Designing a nanobody against Pedobacter AlkB

A serine, its small polar side chain set between an isoleucine and a leucine, marked the strand at the heart of this site on AlkB, an alpha-ketoglutarate-dependent dioxygenase from Pedobacter. The binder was a nanobody of 116 residues. Every structure and outcome described here was computed, and none was measured.

Target sequence: MQHLIDADHHNILPSHGEALLFPDFFTSQESDSYFQYFKNDVPWMQETVVLFGKKKMQPRLTAFFGDESMQYDDAGLTLKAENWSSPLVRIKEKLEAKFETLFNICLLSYYRDGKDYMGWHRDNEHALGEYPVIVSVSFGATRIFQFRDYKEKIPVISLELDHGSALLMNRQTQEYWEHRVTKTTLPVGPRINLSFRLMHAK

Starting nanobody: EVQLVESGGGQVETGGSLRLSCQASGSTRKLNNVAWFRQRPGKEREFVATIDILISEETYGSSVKGRFTISRDNAKSTVYLQMNSLKPEDTAVYYCYALLRYKNSWGQGTQVTVSS

Predicted starting complex, target first:
């Protein structure tokens, strides 16, 4: 059953699912401190994936943190979790309190400049279960983030993910919508994304 | 906060034309998207057309492409939907949708009825 037209002014998605953007979720000072920490103190790697039988480097740097011994399969790549850092725990606990949910992994992405991007995809890995709750925290440069209908590829809904913002995606969002971070030829600074998720056993 | 008011609905014969207007009032700073959706009798709300302001693109649903045109008048904070070659299956309540930075707004809807 869809919401009444005026019942949810905060849902970015015009139908099916729920996506809420919280600008200024962190203060400017907190955000600057987190950006410097994650830029300098995360073991960033550029992973290689196999697509259609060919090796392809991901167009961004990544890192994976989580509870002890966690492994995550993303885009055909199996990642082993680094142990949580104190800054990540502080952010995780703030999100858990705000959204009344739990997270046990965080996928980090570092977009070095406008040439780094994330293609159209859904966060619907089996281990995330049905109707996953995912929160994307952004630090650094603003980037354009897009949703599009999974089946029809339209409409496309564009938004800006600014420094210190949190984007909640829950309910049927990953069932009905793809998302991406666009590339650009315009000069932009680096952006760091923290994607908090809850993996279920299996 | 933005408030949206649709107008221009009404009854028209098959093959006719109507122009819907969506007037925005309030702060329109950081407006990302403006779109039209419709709800046909007994159906779920469906996408009709959008202007994506961040990337300057217009996109149409397959059932209306070539017949409907979305446009914007910056000076009047108004978005239009020009509907040509109307068919009975275009009968619906048409809703204007706007997405500001983090907040959406929907209009109250305007009825379009296309008679055979």
């Amino acid at each position: 059953m869809q919401h009444l037209i005026d019942a949810d002014h905060h849902n970015i998605l015009p139908s099916h699912g729920e996506a809420l953007l919280f600008p200024d979720f962190f203060t400017s000072q907190e955000s600057d401190s987190y950006f410097q920490y994650f830029k300098n103190d995360v073991p960033w790697m550029q992973e290689t994936v196999v697509l259609f039988g060919k090796k392809k480097m991901q167009p961004r740097l990544t890192a994976f943190f989580g509870d002890e011994s966690m492994q995550y399969d993303d885009a055909g790549l199996t990642l082993k979790a680094e142990n949580w850092s104190s800054p990540l725990v502080r952010i995780k606990e703030k999100l858990e309190a705000k959204f009344e949910t739990l997270f046990n992994i965080c996928l980090l992405s570092y977009y070095r400049d406008g040439k780094d991007y994330m293609g159209w995809h859904r966060d619907n890995e089996h281990a995330l279960g049905e109707y996953p709750v995912i929160v994307s925290v952004s630090f650094g440069a603003t980037r354009i983030f897009q949703f599009r209908d999974y089946k029809e590829k339209i409409p496309v809904i564009s938004l800006e993910l600014d420094h210190g913002s949190a984007l909640l995606m829950n309910r049927q969002t990953q069932e009905y919508w793809e998302h991406r971070v666009t590339k650009t030829t315009l000069p932009v600074g680096p952006r760091i994304n923290l994607s908090f998720r809850l993996m279920h056993a299996k | 906060e933005v408030q949206l008011v649709e107008s221009g609905g009404g009854q028209v014969e098959t093959g006719g034309s109507l122009r819907l207007s969506c007037q925005a009032s309030g702060s329109t700073r950081k407006l990302n998207n403006v779109a039209w959706f419709r709800q046909r009798p007994g159906k779920e709300r469906e996408f009709v057309a959008t202007i994506d302001i961040l990337i300057s693109e217009e996109t149409y649903g397959s059932s209306v492409k070539g017949r409907f045109t979305i446009s914007r008048d910056n000076a009047k904070s108004t978005v239009y939907l020009q509907m040509n070659s109307l068919k009975p299956e275009d009968t619906a309540v048409y809703y204007c949708y706007a997405l500001l930075r983090y907040k959406n707004s929907w209009g109250q809807g305007t009825q379009v009825t296309v008679s055979s």

Residues are numbered sequentially along each chain, without an antibody numbering scheme. In the starting model, binder N32 and N33 in CDR1 and D52 in CDR2 hydrogen-bonded to that serine, target S158. CDR3 lay along the target's N-terminal loop and reached L21, P23 and D162. From the binder's framework, F37 and W106 met target P14, and F47 met target I154 and P155. Each variant carried one swap in the binder and was compared with the incumbent, the best design up to that point.

1. L54->Q ranked far lower than the starting design. In CDR2, the leucine had rested against target S158, L159 and E160, whereas the glutamine variant could not be docked with confidence. Glutamine is of similar size but ends in a polar amide, which suggests that this stretch of strand preferred a nonpolar partner.

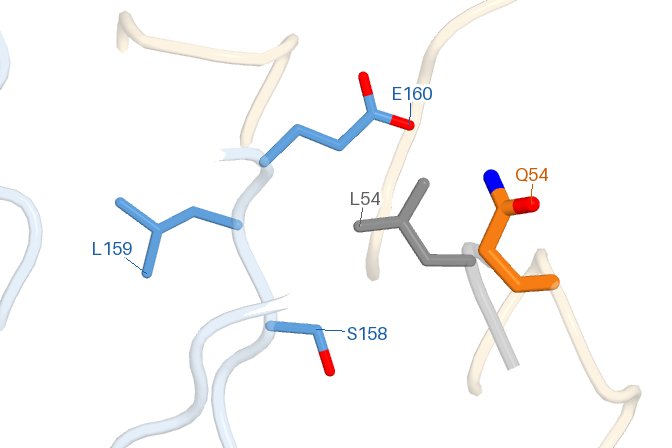
Binder L54->Q beside target S158, L159 and E160, with the old side chain gray, the new one orange and the target's residues blue. Each close-up shows one of several predicted models, with close polar atoms joined by dashes; some don't hold up in repeat predictions, and the text doesn't count them.

2. L99->F was predicted to diminish binding sharply. This CDR3 leucine had made a hydrophobic contact with target I12, and with phenylalanine the modelled complex became uncertain. Both side chains are nonpolar, so the likely difficulty was fitting a larger, rigid ring into the leucine's place.

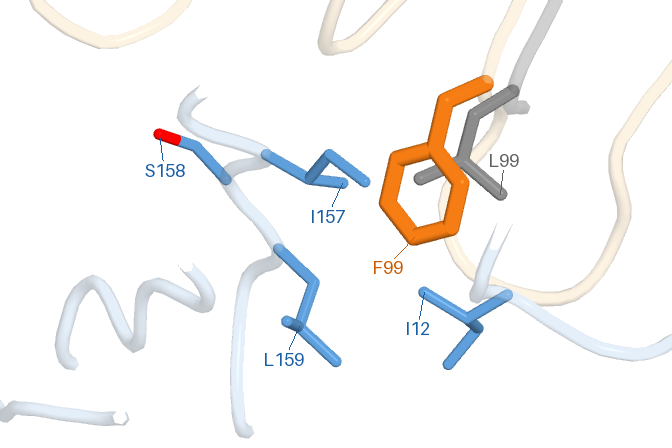
Binder L99->F with target I12, I157, S158 and L159.

3. With L54->F, the design ranked lower. The ring kept the contacts with target S158 and E160 but exchanged L159 for I144. Binder D52 gained a hydrogen bond to the S158 backbone and binder I55 reached target V156, while binder N32 lost its own bond to S158. The extra bulk appeared to displace neighboring residues at a net cost.

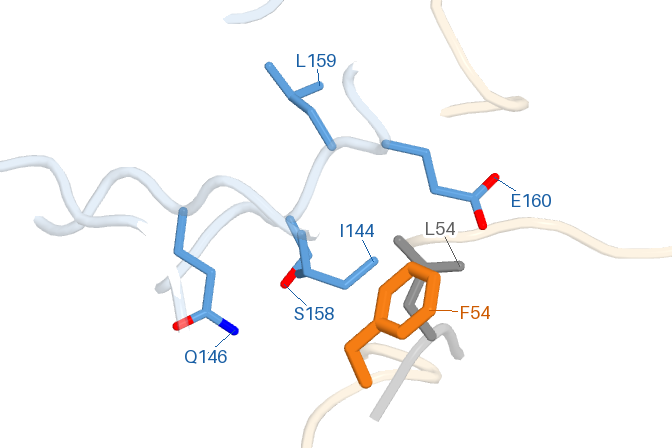
Binder L54->F with target I144, Q146, S158, L159 and E160.

4. The CDR3 swap N104->H also ranked below the incumbent. Histidine preserved the asparagine's hydrogen bond to the backbone of target N11 and added some packing against that residue. These contacts did not account for the decline.

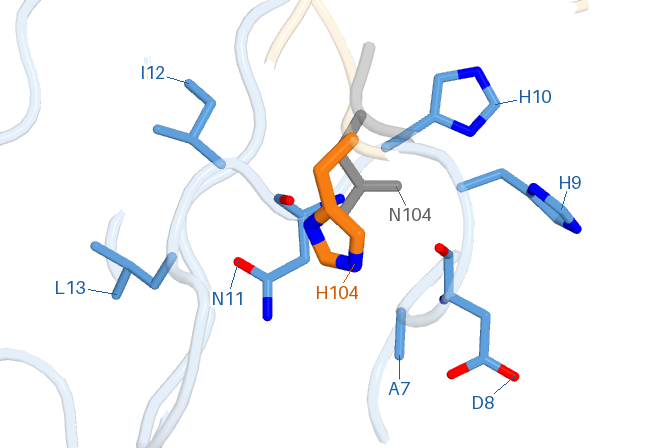
Binder N104->H beside the target loop from A7 to L13.

5. Y97->V brought a large fall in predicted binding. This CDR3 tyrosine had done two jobs, hydrogen-bonding to the backbone of target I12 and leaning against target P14. The valine variant had no dependable placement on the target. Valine lacks both the hydroxyl and the ring, so either loss could have been responsible.

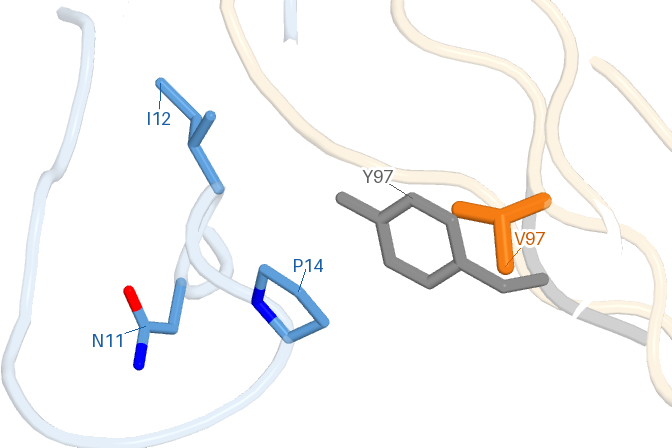
Binder Y97->V with target N11, I12 and P14.

6. K103->L ranked higher and became the incumbent. The CDR3 lysine had lain against target H10 without forming a salt bridge, and leucine kept that contact, plausibly offering the histidine ring a better nonpolar surface. A salt bridge also appeared between binder K30 in CDR1 and target E160, so the benefit may not have been entirely local.

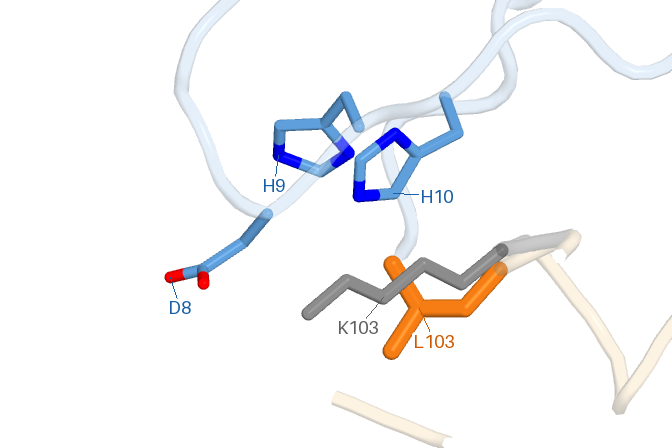
Binder K103->L with target D8, H9 and H10.

7. Y102->V was predicted to diminish binding relative to the new incumbent. Like the tyrosine, valine at this CDR3 position touched target L21 and P23. It also reached target H9, and both it and binder N104 formed backbone hydrogen bonds with target H10. The additions evidently fell short, perhaps because a small side chain covered L21 and P23 less fully than a broad ring.

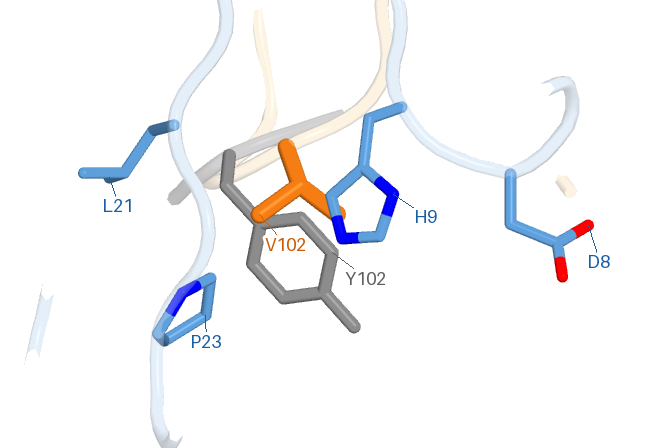
Binder Y102->V with target D8, H9, L21 and P23.

8. N33->L was predicted to boost binding and was carried forward alongside L103. In the incumbent, this CDR1 asparagine had hydrogen-bonded to the backbone of target V156 and S158 while touching I157. Leucine gave up the bonds and kept only the I157 contact. A hydrophobic match with isoleucine was apparently worth more than polar bonds, which must repay the cost of shedding water.

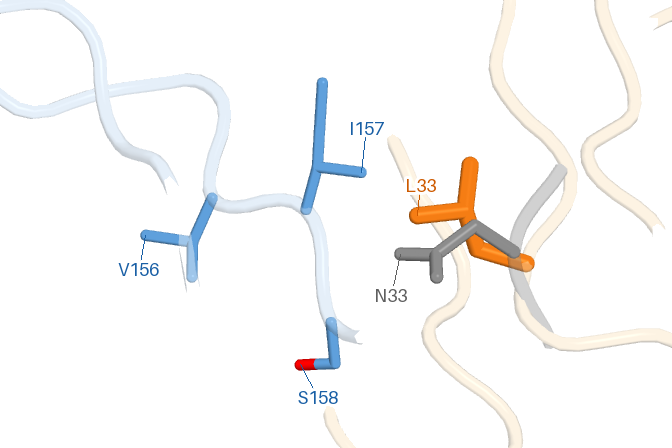
Binder N33->L with target V156, I157 and S158.

9. D52->G ranked far below the incumbent. The CDR2 aspartate had hydrogen-bonded to target S158, and the glycine variant yielded no trustworthy complex. Removing the side chain eliminated that bonding partner and may also have loosened the loop.

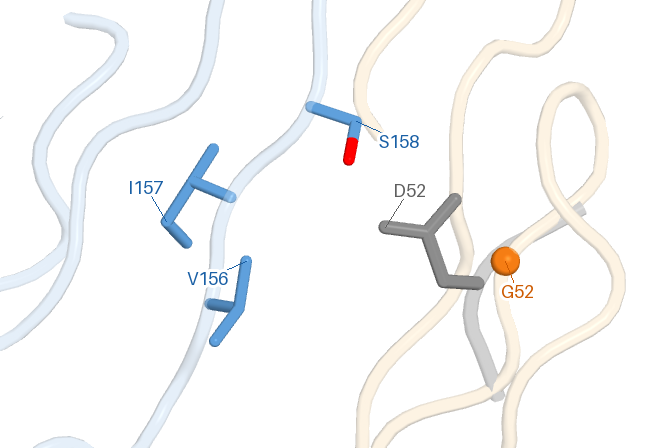
Binder D52->G with target V156, I157 and S158.

10. R101->P left the ranking essentially unchanged, and the incumbent kept its arginine. That CDR3 residue had touched target P23 and formed a salt bridge with target D162, while proline only grazed target I12 and L21. The salt bridge thus seemed dispensable, although a stiffer loop might have offset its loss.

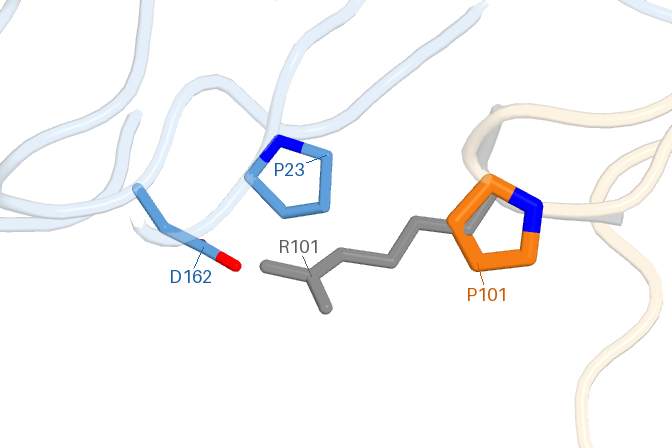
Binder R101->P with target P23 and D162.

11. For D52->P, predicted binding diminished steeply. The aspartate's hydrogen bond to target S158 was again unavailable, and no reliable binding mode emerged. Glycine frees a backbone and proline constrains it, so their similar outcomes pointed to the missing polar side chain as the common cause.

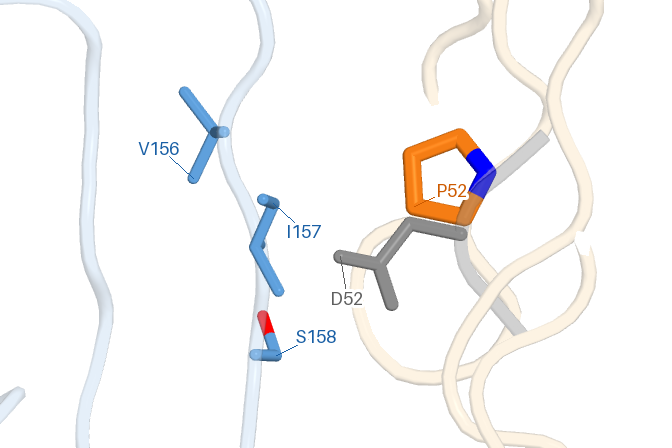
Binder D52->P with target V156, I157 and S158.

12. L54->I ranked about level with the incumbent and was not retained. Isoleucine touched target S158 and E160, with I144 in place of L159. Across the interface, binder N104 released target D8 and H9, binder Y102 reached H9, and both formed backbone hydrogen bonds with target H10. Phenylalanine had touched the same target residues as isoleucine and fared worse, which implied that size and shape mattered at position 54.

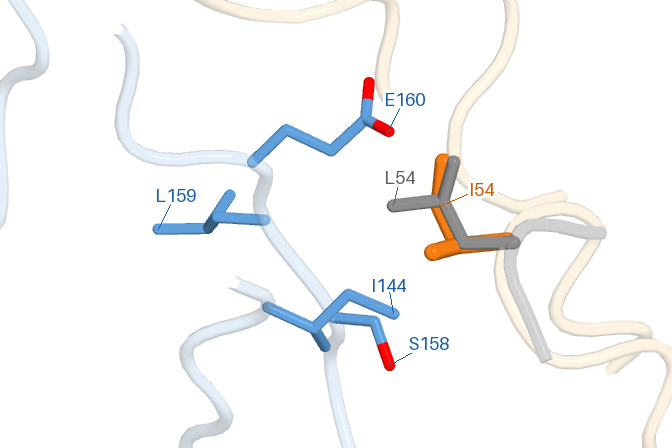
Binder L54->I with target I144, S158, L159 and E160.

13. L54->H ranked much lower. Histidine met target I144, S158 and E160, left L159, and added a hydrogen bond to E160, while binder I55 reached target V156. However, binder Y97 lost target P14, binder R101 lost target P23, and binder N104 lost its bond to the target D8 backbone. The polar ring seemed to unsettle the wider interface by more than its new bond could repay.

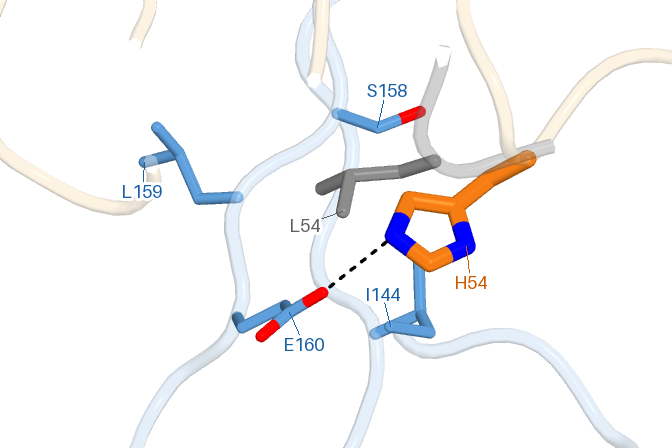
Binder L54->H with target I144, S158, L159 and E160.

14. Y97->K was predicted to diminish binding severely. No convincing complex replaced the one in which tyrosine bonded to the backbone of target I12 and covered P14. Lysine is long and can donate hydrogen bonds, but it is flexible and charged. Together with the valine result, this suggested a need for the rigid ring, its precisely placed hydroxyl, or both.

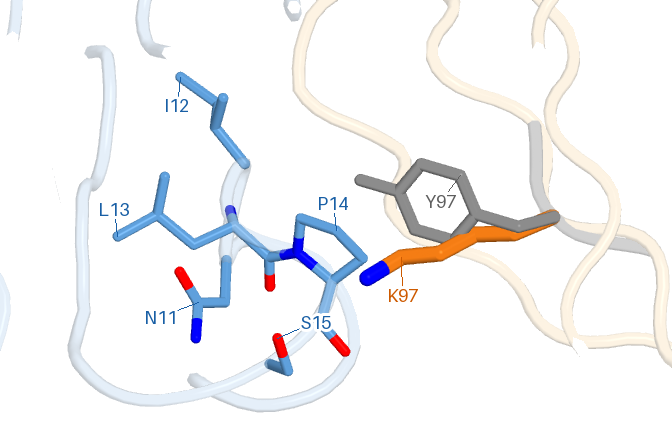
Binder Y97->K, laid onto the earlier design's pose, with target N11, I12, L13, P14 and S15.

15. T50->A made little difference to the ranking, so the threonine stayed. This CDR2 residue had only brushed target P155, and alanine had no persistent contact, consistent with a minor role. Binder Y102 and N104 shifted toward target H10 just as they had with L54->I, again without a net benefit.

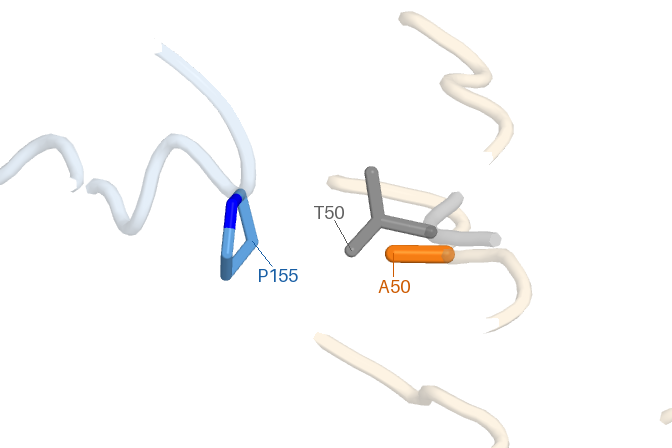
Binder T50->A with target P155.

16. The variant with L54->W ranked far lower. Where leucine had fitted against target S158, L159 and E160, tryptophan left the binder's position unresolved. The largest aromatic side chain probably exceeded the available room, extending the trend seen with phenylalanine.

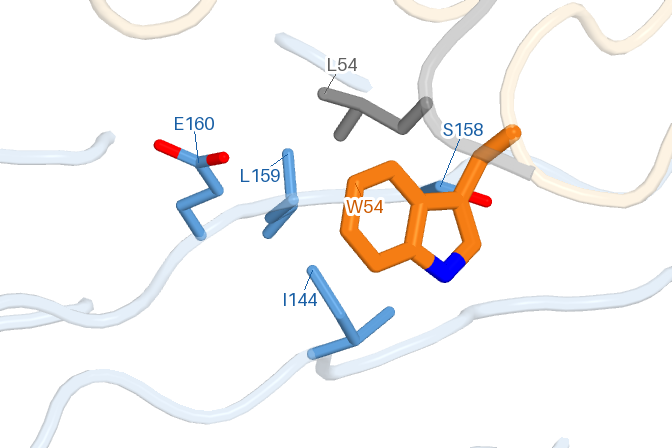
Binder L54->W with target I144, S158, L159 and E160.

17. N104->T ranked higher, replacing the incumbent. The asparagine had hydrogen-bonded to the backbone of target D8, H9 and N11 and had lain against H9. Threonine instead rested against target H10 and bonded to it through the backbone, while binder Y102 gained a contact with H9 and its own backbone bond to H10. Similar shifts had occurred earlier without any gain, so the advantage may have come from threonine itself. Its compact, beta-branched side chain favors an extended backbone and could have suited this loop better than asparagine or the bulkier histidine.

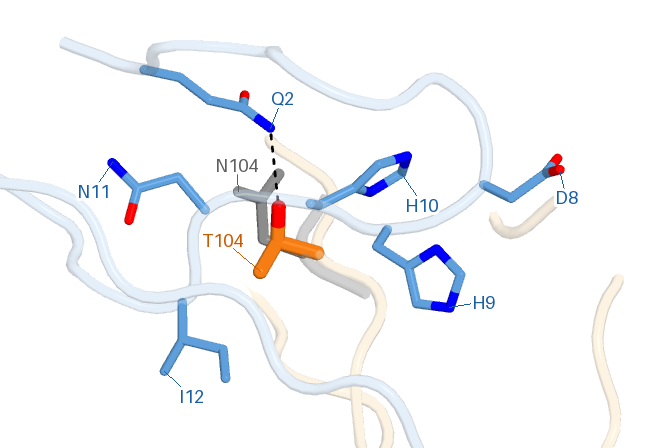
Binder N104->T with target Q2 and the loop from D8 to I12.

18. D52->N was predicted to diminish binding. Asparagine kept the hydrogen bond to target S158, but binder R101 lost target P23 and binder Y102 lost its backbone bond with target H10. Retaining a polar partner for the serine seemed to avoid the large losses seen with glycine and proline. The charged carboxylate may have made the better acceptor, though the distant changes had no obvious explanation.

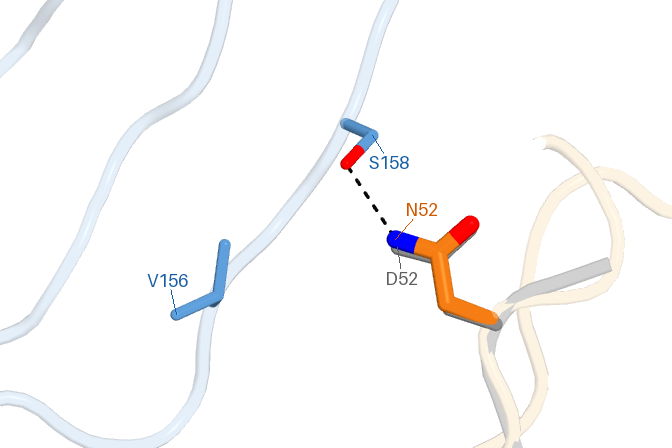
Binder D52->N with target V156 and S158.

The best design overall carried N33->L/K103->L/N104->T. It ranked far higher than the starting nanobody, and its interface was predicted with confidence.

Final nanobody: EVQLVESGGGQVETGGSLRLSCQASGSTRKLNLVAWFRQRPGKEREFVATIDILISEETYGSSVKGRFTISRDNAKSTVYLQMNSLKPEDTAVYYCYALLRYLTSWGQGTQVTVSS

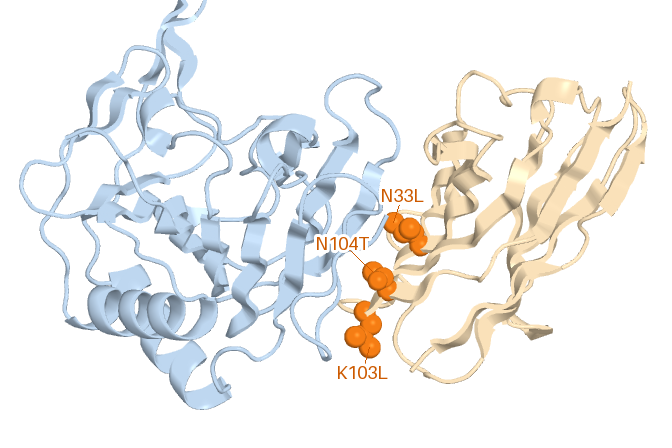
The whole final complex, with the target pale blue, the binder pale orange and the side chains that differ from the start as orange spheres.

Along the target strand from I157 to E160, the predictions favored a polar anchor with aliphatic neighbors. Aspartate at binder position 52 served S158 best, asparagine was poorer, and glycine and proline were much poorer. Leucine suited position 33, against target I157. Position 54 accepted leucine or isoleucine, while the polar and aromatic alternatives all ranked lower. Binder N32 and K30 also held this strand in the final model, but neither was varied.

At the target's N-terminal loop, the predictions favored tyrosine at binder position 97 for I12 and P14, leucine at 99 for I12, and tyrosine at 102 for L21 and P23. Around target H10, they preferred leucine at 103 and threonine at 104. The framework aromatics F37, F47 and W106 remained in contact but went untested, while binder positions 50 and 101 each tolerated a swap. The changes to avoid were shrinking either tyrosine, putting a charge at 97, placing rings at 54, 99 or 104, and giving up the carboxylate that faced target S158.